Target, 5-formyltetrahydrofolate cyclo-ligase from Bacillaceae: MNKKKMRETIKQQLTAMERPVYEQKSFDIAAKLYALAEWKQAKIIALTVSADFEVDTWQLIRFAWLNGKIVCVPKCSPDTKSMQFYQLERFSDLEKVYAGLYEPNPEKTTPIHSNELDLLVVPGLLFERKGFRIGFGGGYYDRFLSSYKGQTISLAFSIQLLEKLPVEKYDMPVQKIVTDKEIIIC
Starting binder, a 68-residue minibinder: KKIIFNESALIYAGNWDADDPDDPLSDPENMKKLMDFAKKLNAEASDESSEEALEKALDDFIAKLKSQ

The two are predicted to dock like this:
Amino acid sequence: MNKKKMRETIKQQLTAMERPVYEQKSFDIAAKLYALAEWKQAKIIALTVSADFEVDTWQLIRFAWLNGKIVCVPKCSPDTKSMQFYQLERFSDLEKVYAGLYEPNPEKTTPIHSNELDLLVVPGLLFERKGFRIGFGGGYYDRFLSSYKGQTISLAFSIQLLEKLPVEKYDMPVQKIVTDKEIIIC
Amino acid sequence: KKIIFNESALIYAGNWDADDPDDPLSDPENMKKLMDFAKKLNAEASDESSEEALEKALDDFIAKLKSQ
Repeated sequence: MNKKKMRETIKQQLTAMERPVYEQKSFDIAAKLYALAEWKQAKIIALTVSADFEVDTWQLIRFAWLNGKIVCVPKCSPDTKSMQFYQLERFSDLEKVYAGLYEPNPEKTTPIHSNELDLLVVPGLLFERKGFRIGFGGGYYDRFLSSYKGQTISLAFSIQLLEKLPVEKYDMPVQKIVTDKEIIIC
Repeated sequence: KKIIFNESALIYAGNWDADDPDDPLSDPENMKKLMDFAKKLNAEASDESSEEALEKALDDFIAKLKSQ
């Protein structure tokens, strides 16, 4: 089975989730994350601005700010296939991108070097317990992780876990996965 | 109005499987056509243009490339 079909299947399952179930599971995931030392001790946290079908990170941004943390969000550079993280101080500094995505406006935000990040929340579509992922494609996070030395945690609904990912080459595993049912130490 | 359009959004939306060399958008000529169309769309946009209409035009162009 190729990765394209697997991505399509899991996206369909995620978008089929009823709104109250989505909200409750995202909350339960966040509550588990907030209890971890990695979150509590992090002063500078990097995460994506989540799409509607992903675990809700908008709640994480709000909670991090209320707790005095610095929040960084990525902007991709298509010509270099790299990501730059920017400190986000308010939601109005986001720009809407095609397909309902959001990126920081680089004229209103401050770039933050990857070595300043205490905790990186790593997105993905499918995960296995050893911390490997199938992402959206294009390898943006795989490239970023090749030089990133800080802590990594992925957030996932339990339906995004597979026992074994198909035979593919994988880059860097994440250190922990937090789901609506458990915390996985990878 | 303008629409921010880039490769990462194409991948995220599922319009382009960058890991598949047979995907129509993995052909550099097709990608160039799409990026040029997006630039033209933004250059021709007016205050009366909606984000929904601009995205629809992009979606239609992508579908056309994939159907060849």

The binder sat against a strand of the target running from Glu95 to Glu103, with Tyr98 near its middle. Around it lay the target's N-terminal helix, rich in basic residues (Lys3, Lys4, Arg7, Lys11), the loop from Thr48 to Glu54, and a patch formed by Phe136, Gly137, Gly138 and Tyr140. Three parts of the binder made contact: an N-terminal loop (Ile3 to Phe5), the first helix with the loop after it (Glu7 to Asp19), and the third helix (from Glu51 onward). All structures and all changes in binding reported here were computed with a prediction model; none was measured in the lab. Each variant was compared with the parent, the best design up to that point.

The first variant carried A9I, in the first helix, and I62M, in the third. It was predicted to impair binding strongly, and the parent was kept. Binder Ala9 had packed against target Tyr98, while Ile62 made only marginal contact with the same residue. The model no longer placed the binder with confidence, so no new contacts could be read. The larger side chain at position 9 may have been too bulky for a close-packed spot, but the pair was not separated.

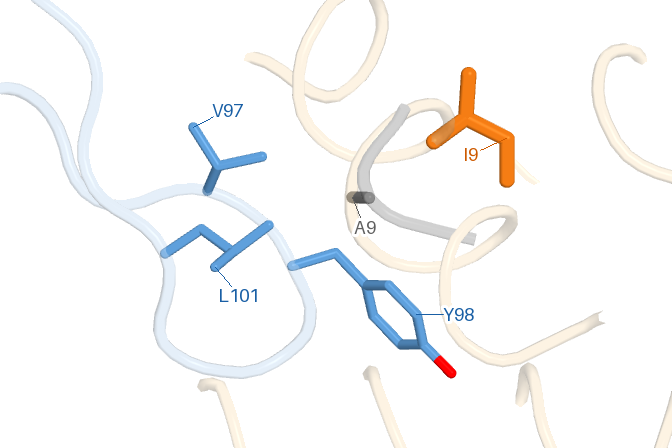
Close-up of A9I, laid onto the parent's pose, with target Val97, Tyr98 and Leu101 (old side chain gray, new one orange, target blue). Throughout, dashed lines are the polar contacts of just the one model drawn; some don't hold up in repeat predictions, and the text doesn't count them.

I4M, Y12W and E51D were then combined, and the variant scored below the parent in predicted binding. Met4 kept the backbone pairing with target Tyr98 and added contact with Lys96. Asp51 held its salt bridge to target Lys96 but lost the packing. Tyr12 had hydrogen-bonded to target Glu54 and to the backbone of Ala51; Trp12 kept only packing from its side chain, on Ala51, Phe53, Leu101 and Phe136. The lost polar contacts probably contributed, though the three mutations were not tested apart.

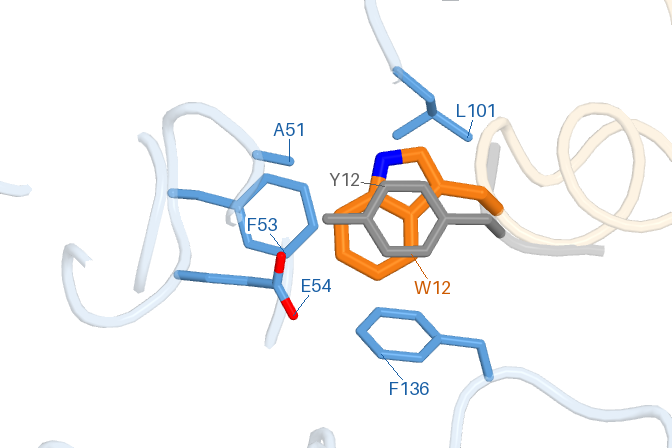
Close-up of Y12W with target Ala51, Phe53, Glu54, Leu101 and Phe136.

The next variant paired I3R, in the N-terminal loop, with E55Q, in the third helix. Predicted binding fell far below the parent's, again without a reliable placement of the binder. In the parent, Ile3 packed on target Tyr98, and Glu55 both packed there and hydrogen-bonded to the backbone of target Ala99. One mutation put a charge where a nonpolar side chain had been and the other removed a charge; either could have been responsible.

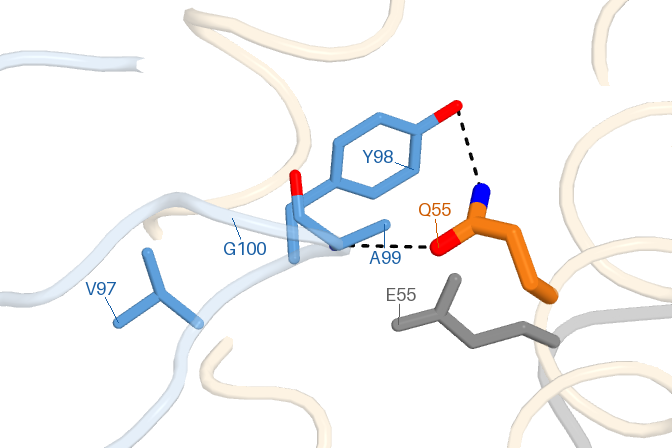
Close-up of E55Q with target Val97, Tyr98, Ala99 and Gly100.

N15K was made alone, in the loop after the first helix. It was predicted to improve binding, and the variant became the new parent. Asn15 had hydrogen-bonded to target Tyr98; Lys15 packed against that residue instead. The longer side chain probably offered more surface to the aromatic ring than the short Asn did.

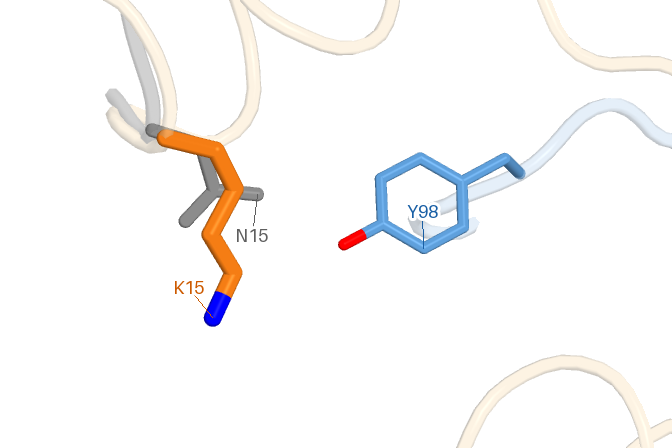
Close-up of N15K with target Tyr98.

With Lys15 in place, I4M was tried again, now alongside S8Q. The variant was predicted to bind less well than the parent, which was retained. Met4 again kept the backbone pairing with target Tyr98 and gained contact with Lys96. At position 8, Ser had touched target Cys76 and Tyr140, whereas Gln touched only Cys76. The bulkier polar side chain may have fitted less well, but the effects of the two mutations cannot be separated.

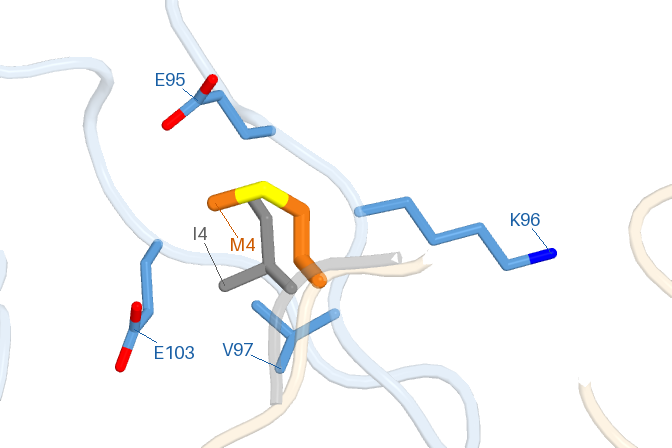
Close-up of I4M with target Glu95, Lys96, Val97 and Glu103.

A13S, late in the first helix, and D17Q, in the following loop, were introduced together. This variant scored above the parent in predicted binding and replaced it. The backbone of residue 13 now hydrogen-bonded to target Lys11, a bond the backbone of Tyr12 had made before. Gln17 exchanged a salt bridge with target Arg7 for a hydrogen bond and still packed on Lys4. Nearby, Ile11 reached Gly138, and Asp19 gained packing and a backbone hydrogen bond at Gly137, while Tyr12 lost its packing on Ala51. The gain may reflect this wider resettling; neither mutation can be credited alone.

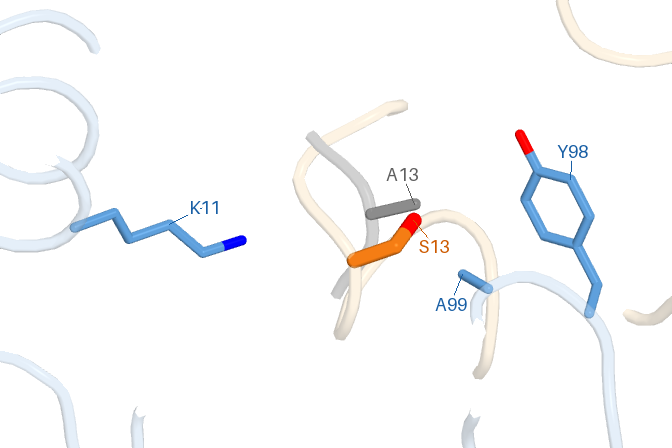
Close-up of A13S with target Lys11, Tyr98 and Ala99.

E7Y and I11F placed two aromatic residues in the first helix. Predicted binding was strongly impaired, and the parent stood. Glu7 had packed on target Pro78 and formed a salt bridge with Lys81; Tyr7 touched both but could not replace the charge pairing. Phe11 kept every contact of Ile11 and added Tyr140, so extra contact there did not rescue the variant. The lost salt bridge is a plausible part of the cause.

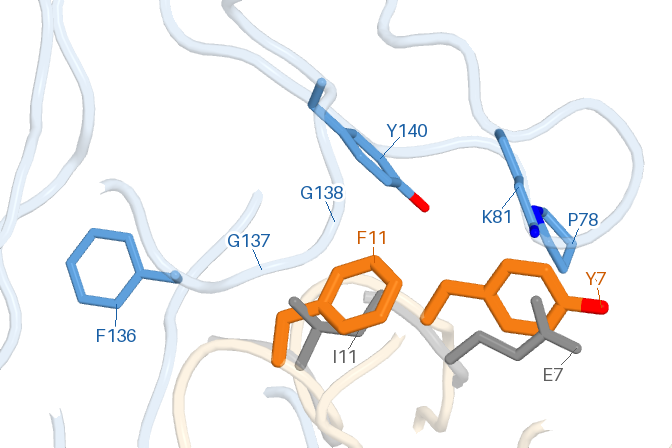
Close-up of I11F and E7Y with target Pro78, Lys81, Phe136, Gly137, Gly138 and Tyr140.

The following variant joined A18N, in the loop, to E55Y, in the third helix, and was predicted to impair binding. Asn18 gained a hydrogen bond to the backbone of target Gly137. Tyr55 packed on Val97 and Tyr98 and hydrogen-bonded to the backbone of Lys96, but the bond Glu55 had made to the backbone of Ala99 was gone. Elsewhere, Ile3 lost its packing on Tyr98 and Asn6 its hydrogen bond to target Glu103. The bulk of Tyr55 may have shifted neighboring contacts.

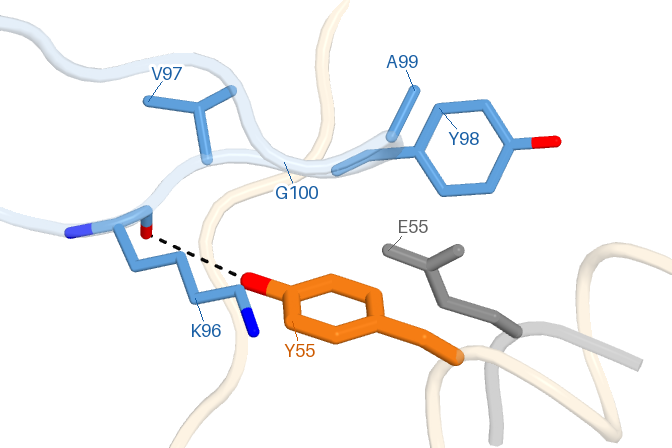
Close-up of E55Y with target Lys96, Val97, Tyr98, Ala99 and Gly100.

I11V trimmed a nonpolar side chain in the first helix, while D19Q removed a negative charge from the loop. Together they scored far below the parent in predicted binding. Val11 still packed on target Phe136, Gly137 and Gly138. Asp19, however, had held a salt bridge with Arg7 and a backbone hydrogen bond with Gly137, and Gln19 kept neither. Loss of the negative charge beside a basic residue is the likelier explanation, though not an isolated one.

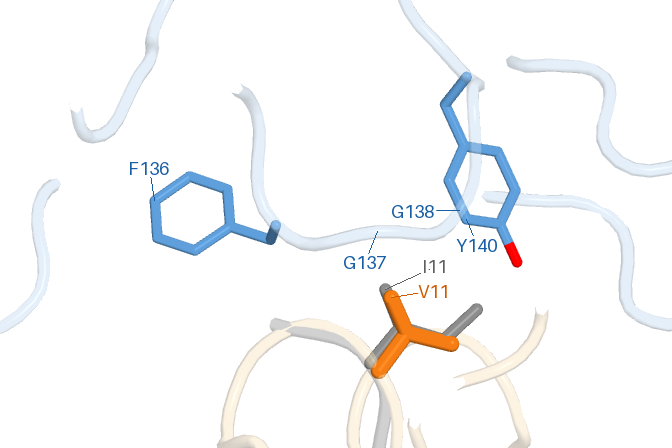
Close-up of I11V with target Phe136, Gly137, Gly138 and Tyr140.

E7D, a single mutation, shortened the acidic side chain at position 7 by one carbon. The variant was predicted to bind less well than the parent. Asp7 kept its packing on target Pro78 and its salt bridge with Lys81, and even gained a hydrogen bond to Tyr140. Asn6 lost its hydrogen bond to Glu103, but the contacts as a whole do not clearly explain the result.

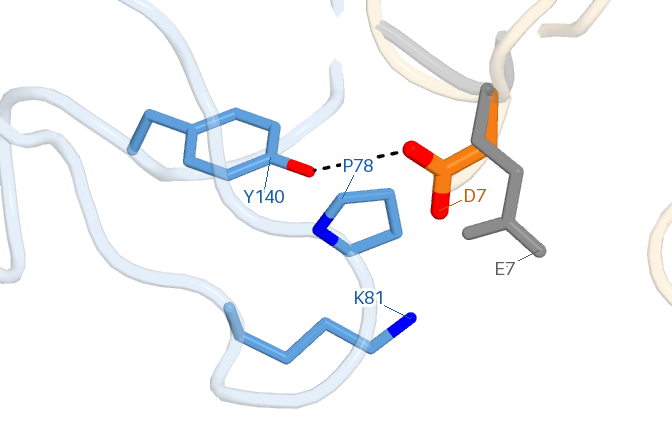
Close-up of E7D with target Pro78, Lys81 and Tyr140.

I11N, S13A and Q17D were combined, the last two restoring the starting residues at positions 13 and 17. Predicted binding dropped far below the parent's. Asn11 touched only target Phe136, having lost Gly137 and Gly138. The backbone bond from residue 13 to Lys11 passed back to Tyr12, Asp17 regained the salt bridge with Arg7 but not the packing on Lys4, and Asp19 lost its contacts with Gly137. A short polar side chain at position 11 probably covered the patch poorly, but the two reversions may also have contributed.

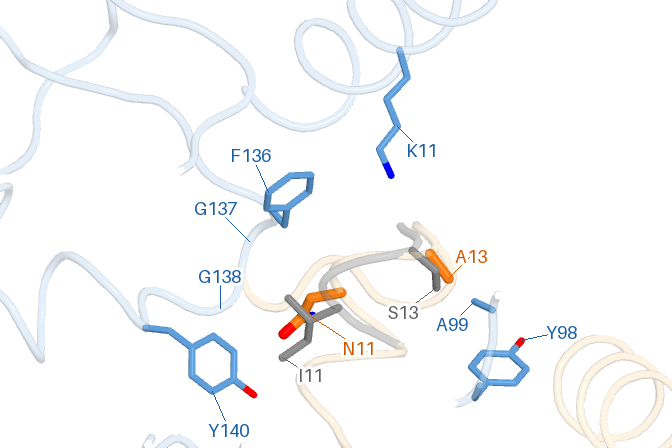
Close-up of I11N and S13A with target Lys11, Tyr98, Ala99, Phe136, Gly137, Gly138 and Tyr140.

I4L, Q17L and E51P changed all three contact regions at once, and the variant was predicted to impair binding strongly. Leu4 preserved every contact of Ile4. Leu17 still packed on target Lys4 but lost the hydrogen bond to Arg7, and Pro51 made no lasting contact where Glu51 had formed a salt bridge with Lys96. Lost polar and charged partners on a basic surface probably mattered more than the change at position 4.

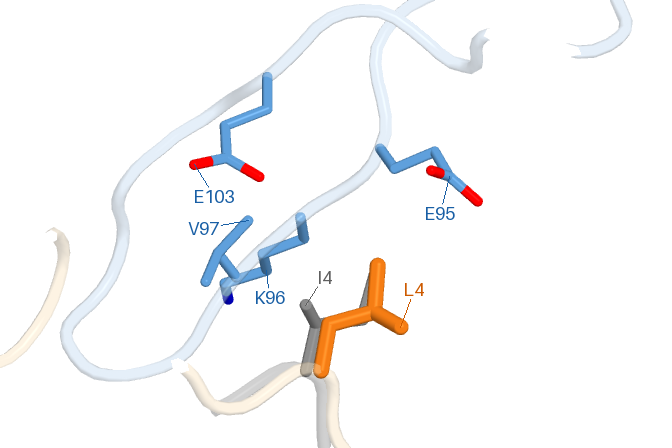
Close-up of I4L with target Glu95, Lys96, Val97 and Glu103.

I11L, in the first helix, was paired with D59E, in the third. The variant scored below the parent in predicted binding. Leu11 moved onto target Gly138 and Tyr140 and left Phe136 and Gly137, while Glu59 kept both the hydrogen bond and the packing at Tyr98. Lys15 lost its packing on Tyr98, and Asp19 its backbone bond with Gly137. The altered nonpolar shape at position 11 may have disturbed this region.

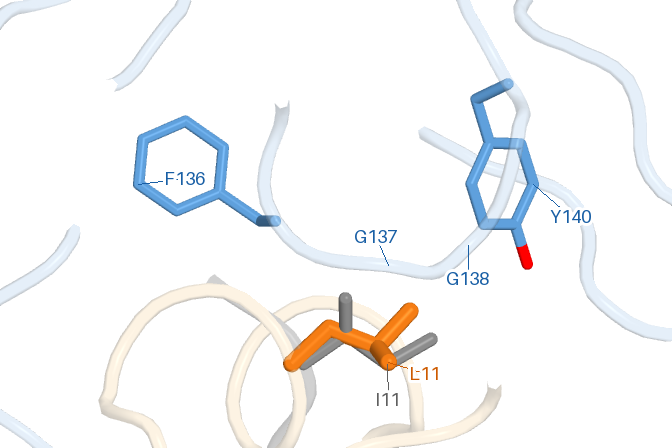
Close-up of I11L with target Phe136, Gly137, Gly138 and Tyr140.

E51A and L58G both cut back side chains on the third helix. A large loss of binding was predicted, and the parent was kept. Ala51 no longer reached target Lys96, and Gly58 made only fleeting contact with Tyr98, where Leu58 had packed. New contacts from Ala9 to Val97 and from Leu10 to Tyr98 did not compensate. Losing a charge pair and a nonpolar contact together fits the size of the drop.

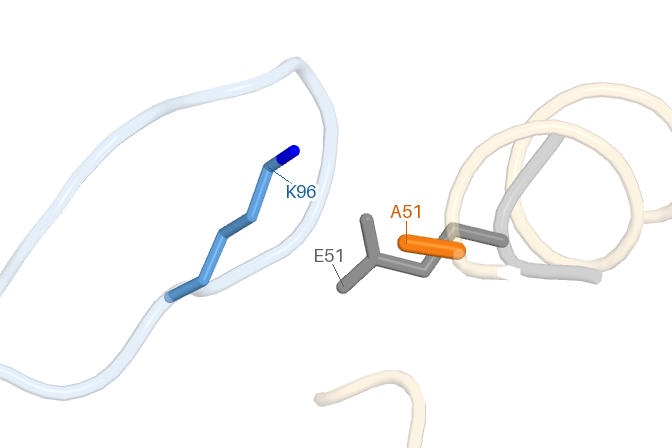
Close-up of E51A with target Lys96.

I11R, Y12K and K15R brought three basic side chains to the first helix and its following loop. The variant was predicted to improve binding and became the parent. Arg11 packed on target Phe136, Gly138 and Tyr140. Lys12 replaced the hydrogen bond to Glu54 with a salt bridge and still packed on Leu101 and Phe136. Arg15 kept the packing on Tyr98 and added a hydrogen bond to it. Pairing Lys12 with the acidic Glu54 is a likely source of gain, though the three mutations were not separated.

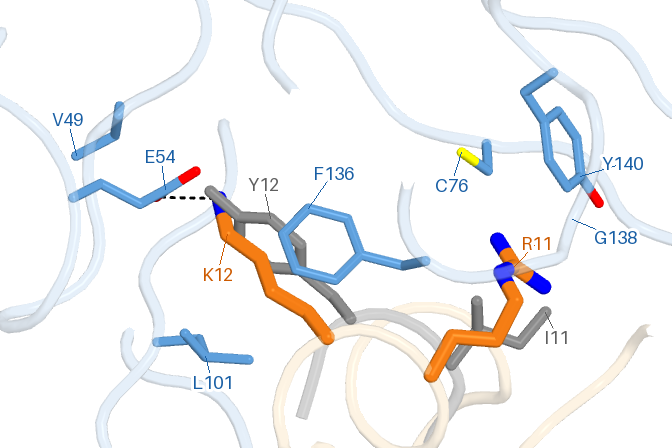
Close-up of Y12K and I11R with target Val49, Glu54, Cys76, Leu101, Phe136, Gly138 and Tyr140.

D19E, tested alone, lengthened the acidic side chain in the loop, and the variant was predicted to bind less well than the parent. Asp19 had formed salt bridges with target Lys3 and Arg7 and a backbone hydrogen bond with Gly137. Glu19 kept Arg7 and the packing on Gly137 but lost the other two. The longer side chain apparently suited this spot less well, despite its equal charge.

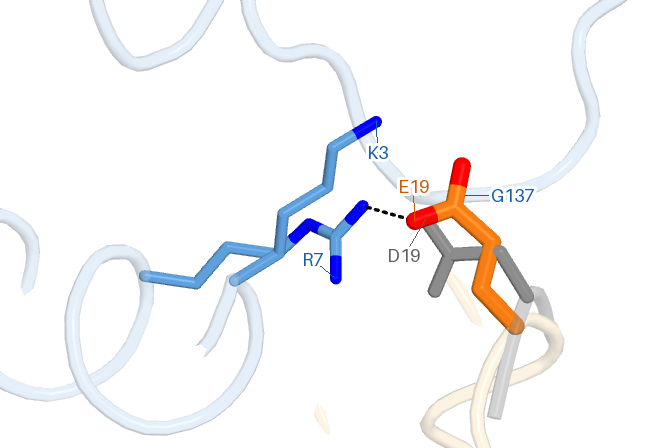
Close-up of D19E with target Lys3, Arg7 and Gly137.

S8M and E55I put nonpolar side chains on the first and third helices. Predicted binding was strongly impaired. Met8 still packed on target Cys76, and Ile55 on Tyr98, but the hydrogen bond from Glu55 to the backbone of Ala99 was lost. Ile cannot make such a bond through its side chain, which probably accounts for part of the drop.

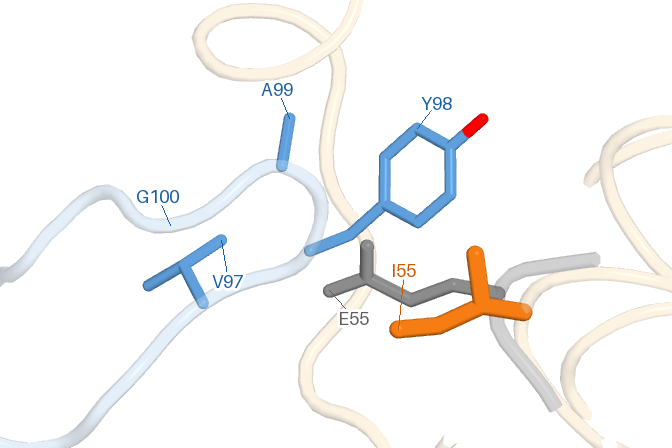
Close-up of E55I with target Val97, Tyr98, Ala99 and Gly100.

The best design was therefore the variant with Arg11, Lys12 and Arg15, which also carried Ser13 and Gln17 from the earlier steps. Its predicted binding was far better than that of the starting design.

Best design: KKIIFNESALRKSGRWQADDPDDPLSDPENMKKLMDFAKKLNAEASDESSEEALEKALDDFIAKLKSQ

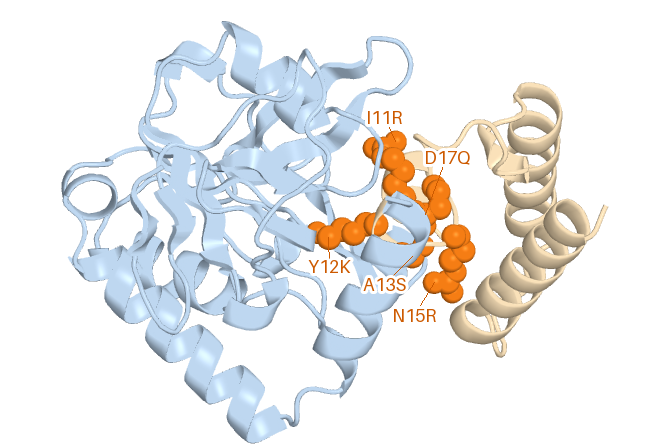
The whole final complex, target pale blue and binder pale orange, with side chains that differ from the start as orange spheres.

The predictions favor a binder that covers target Tyr98 from several sides and matches charge to the surroundings. Position 15 gave the clearest gain: a long basic side chain was preferred to Asn, with Lys supported on its own and Arg only in combination. Near target Lys3 and Arg7, position 19 favored Asp; Glu alone was worse, and Gln was much worse alongside I11V. Glu was also the best residue tested at position 7, where Asp alone cost binding for reasons the contacts leave unclear.

Other lessons are less certain because mutations came together. On the third helix, Glu51 facing Lys96 and Glu55 facing Tyr98 and Ala99 were best left alone, since every variant that changed either one scored lower. Leu58 and Ile3 appear to be useful nonpolar contacts with Tyr98, and Ala9 probably needs to stay small. Ile4 and Ser8 gained nothing from the replacements tried. Lys12 suits the acidic Glu54, and Gln17 appeared in both improved parents that followed its introduction. At position 11, Phe, Val, Leu and Asn all appeared in weaker variants and Arg in a stronger one, so nonpolar bulk alone is a poor guide there. What the predictions advise against is removing acidic side chains that face the target's basic residues, or trading a polar contact for mere size.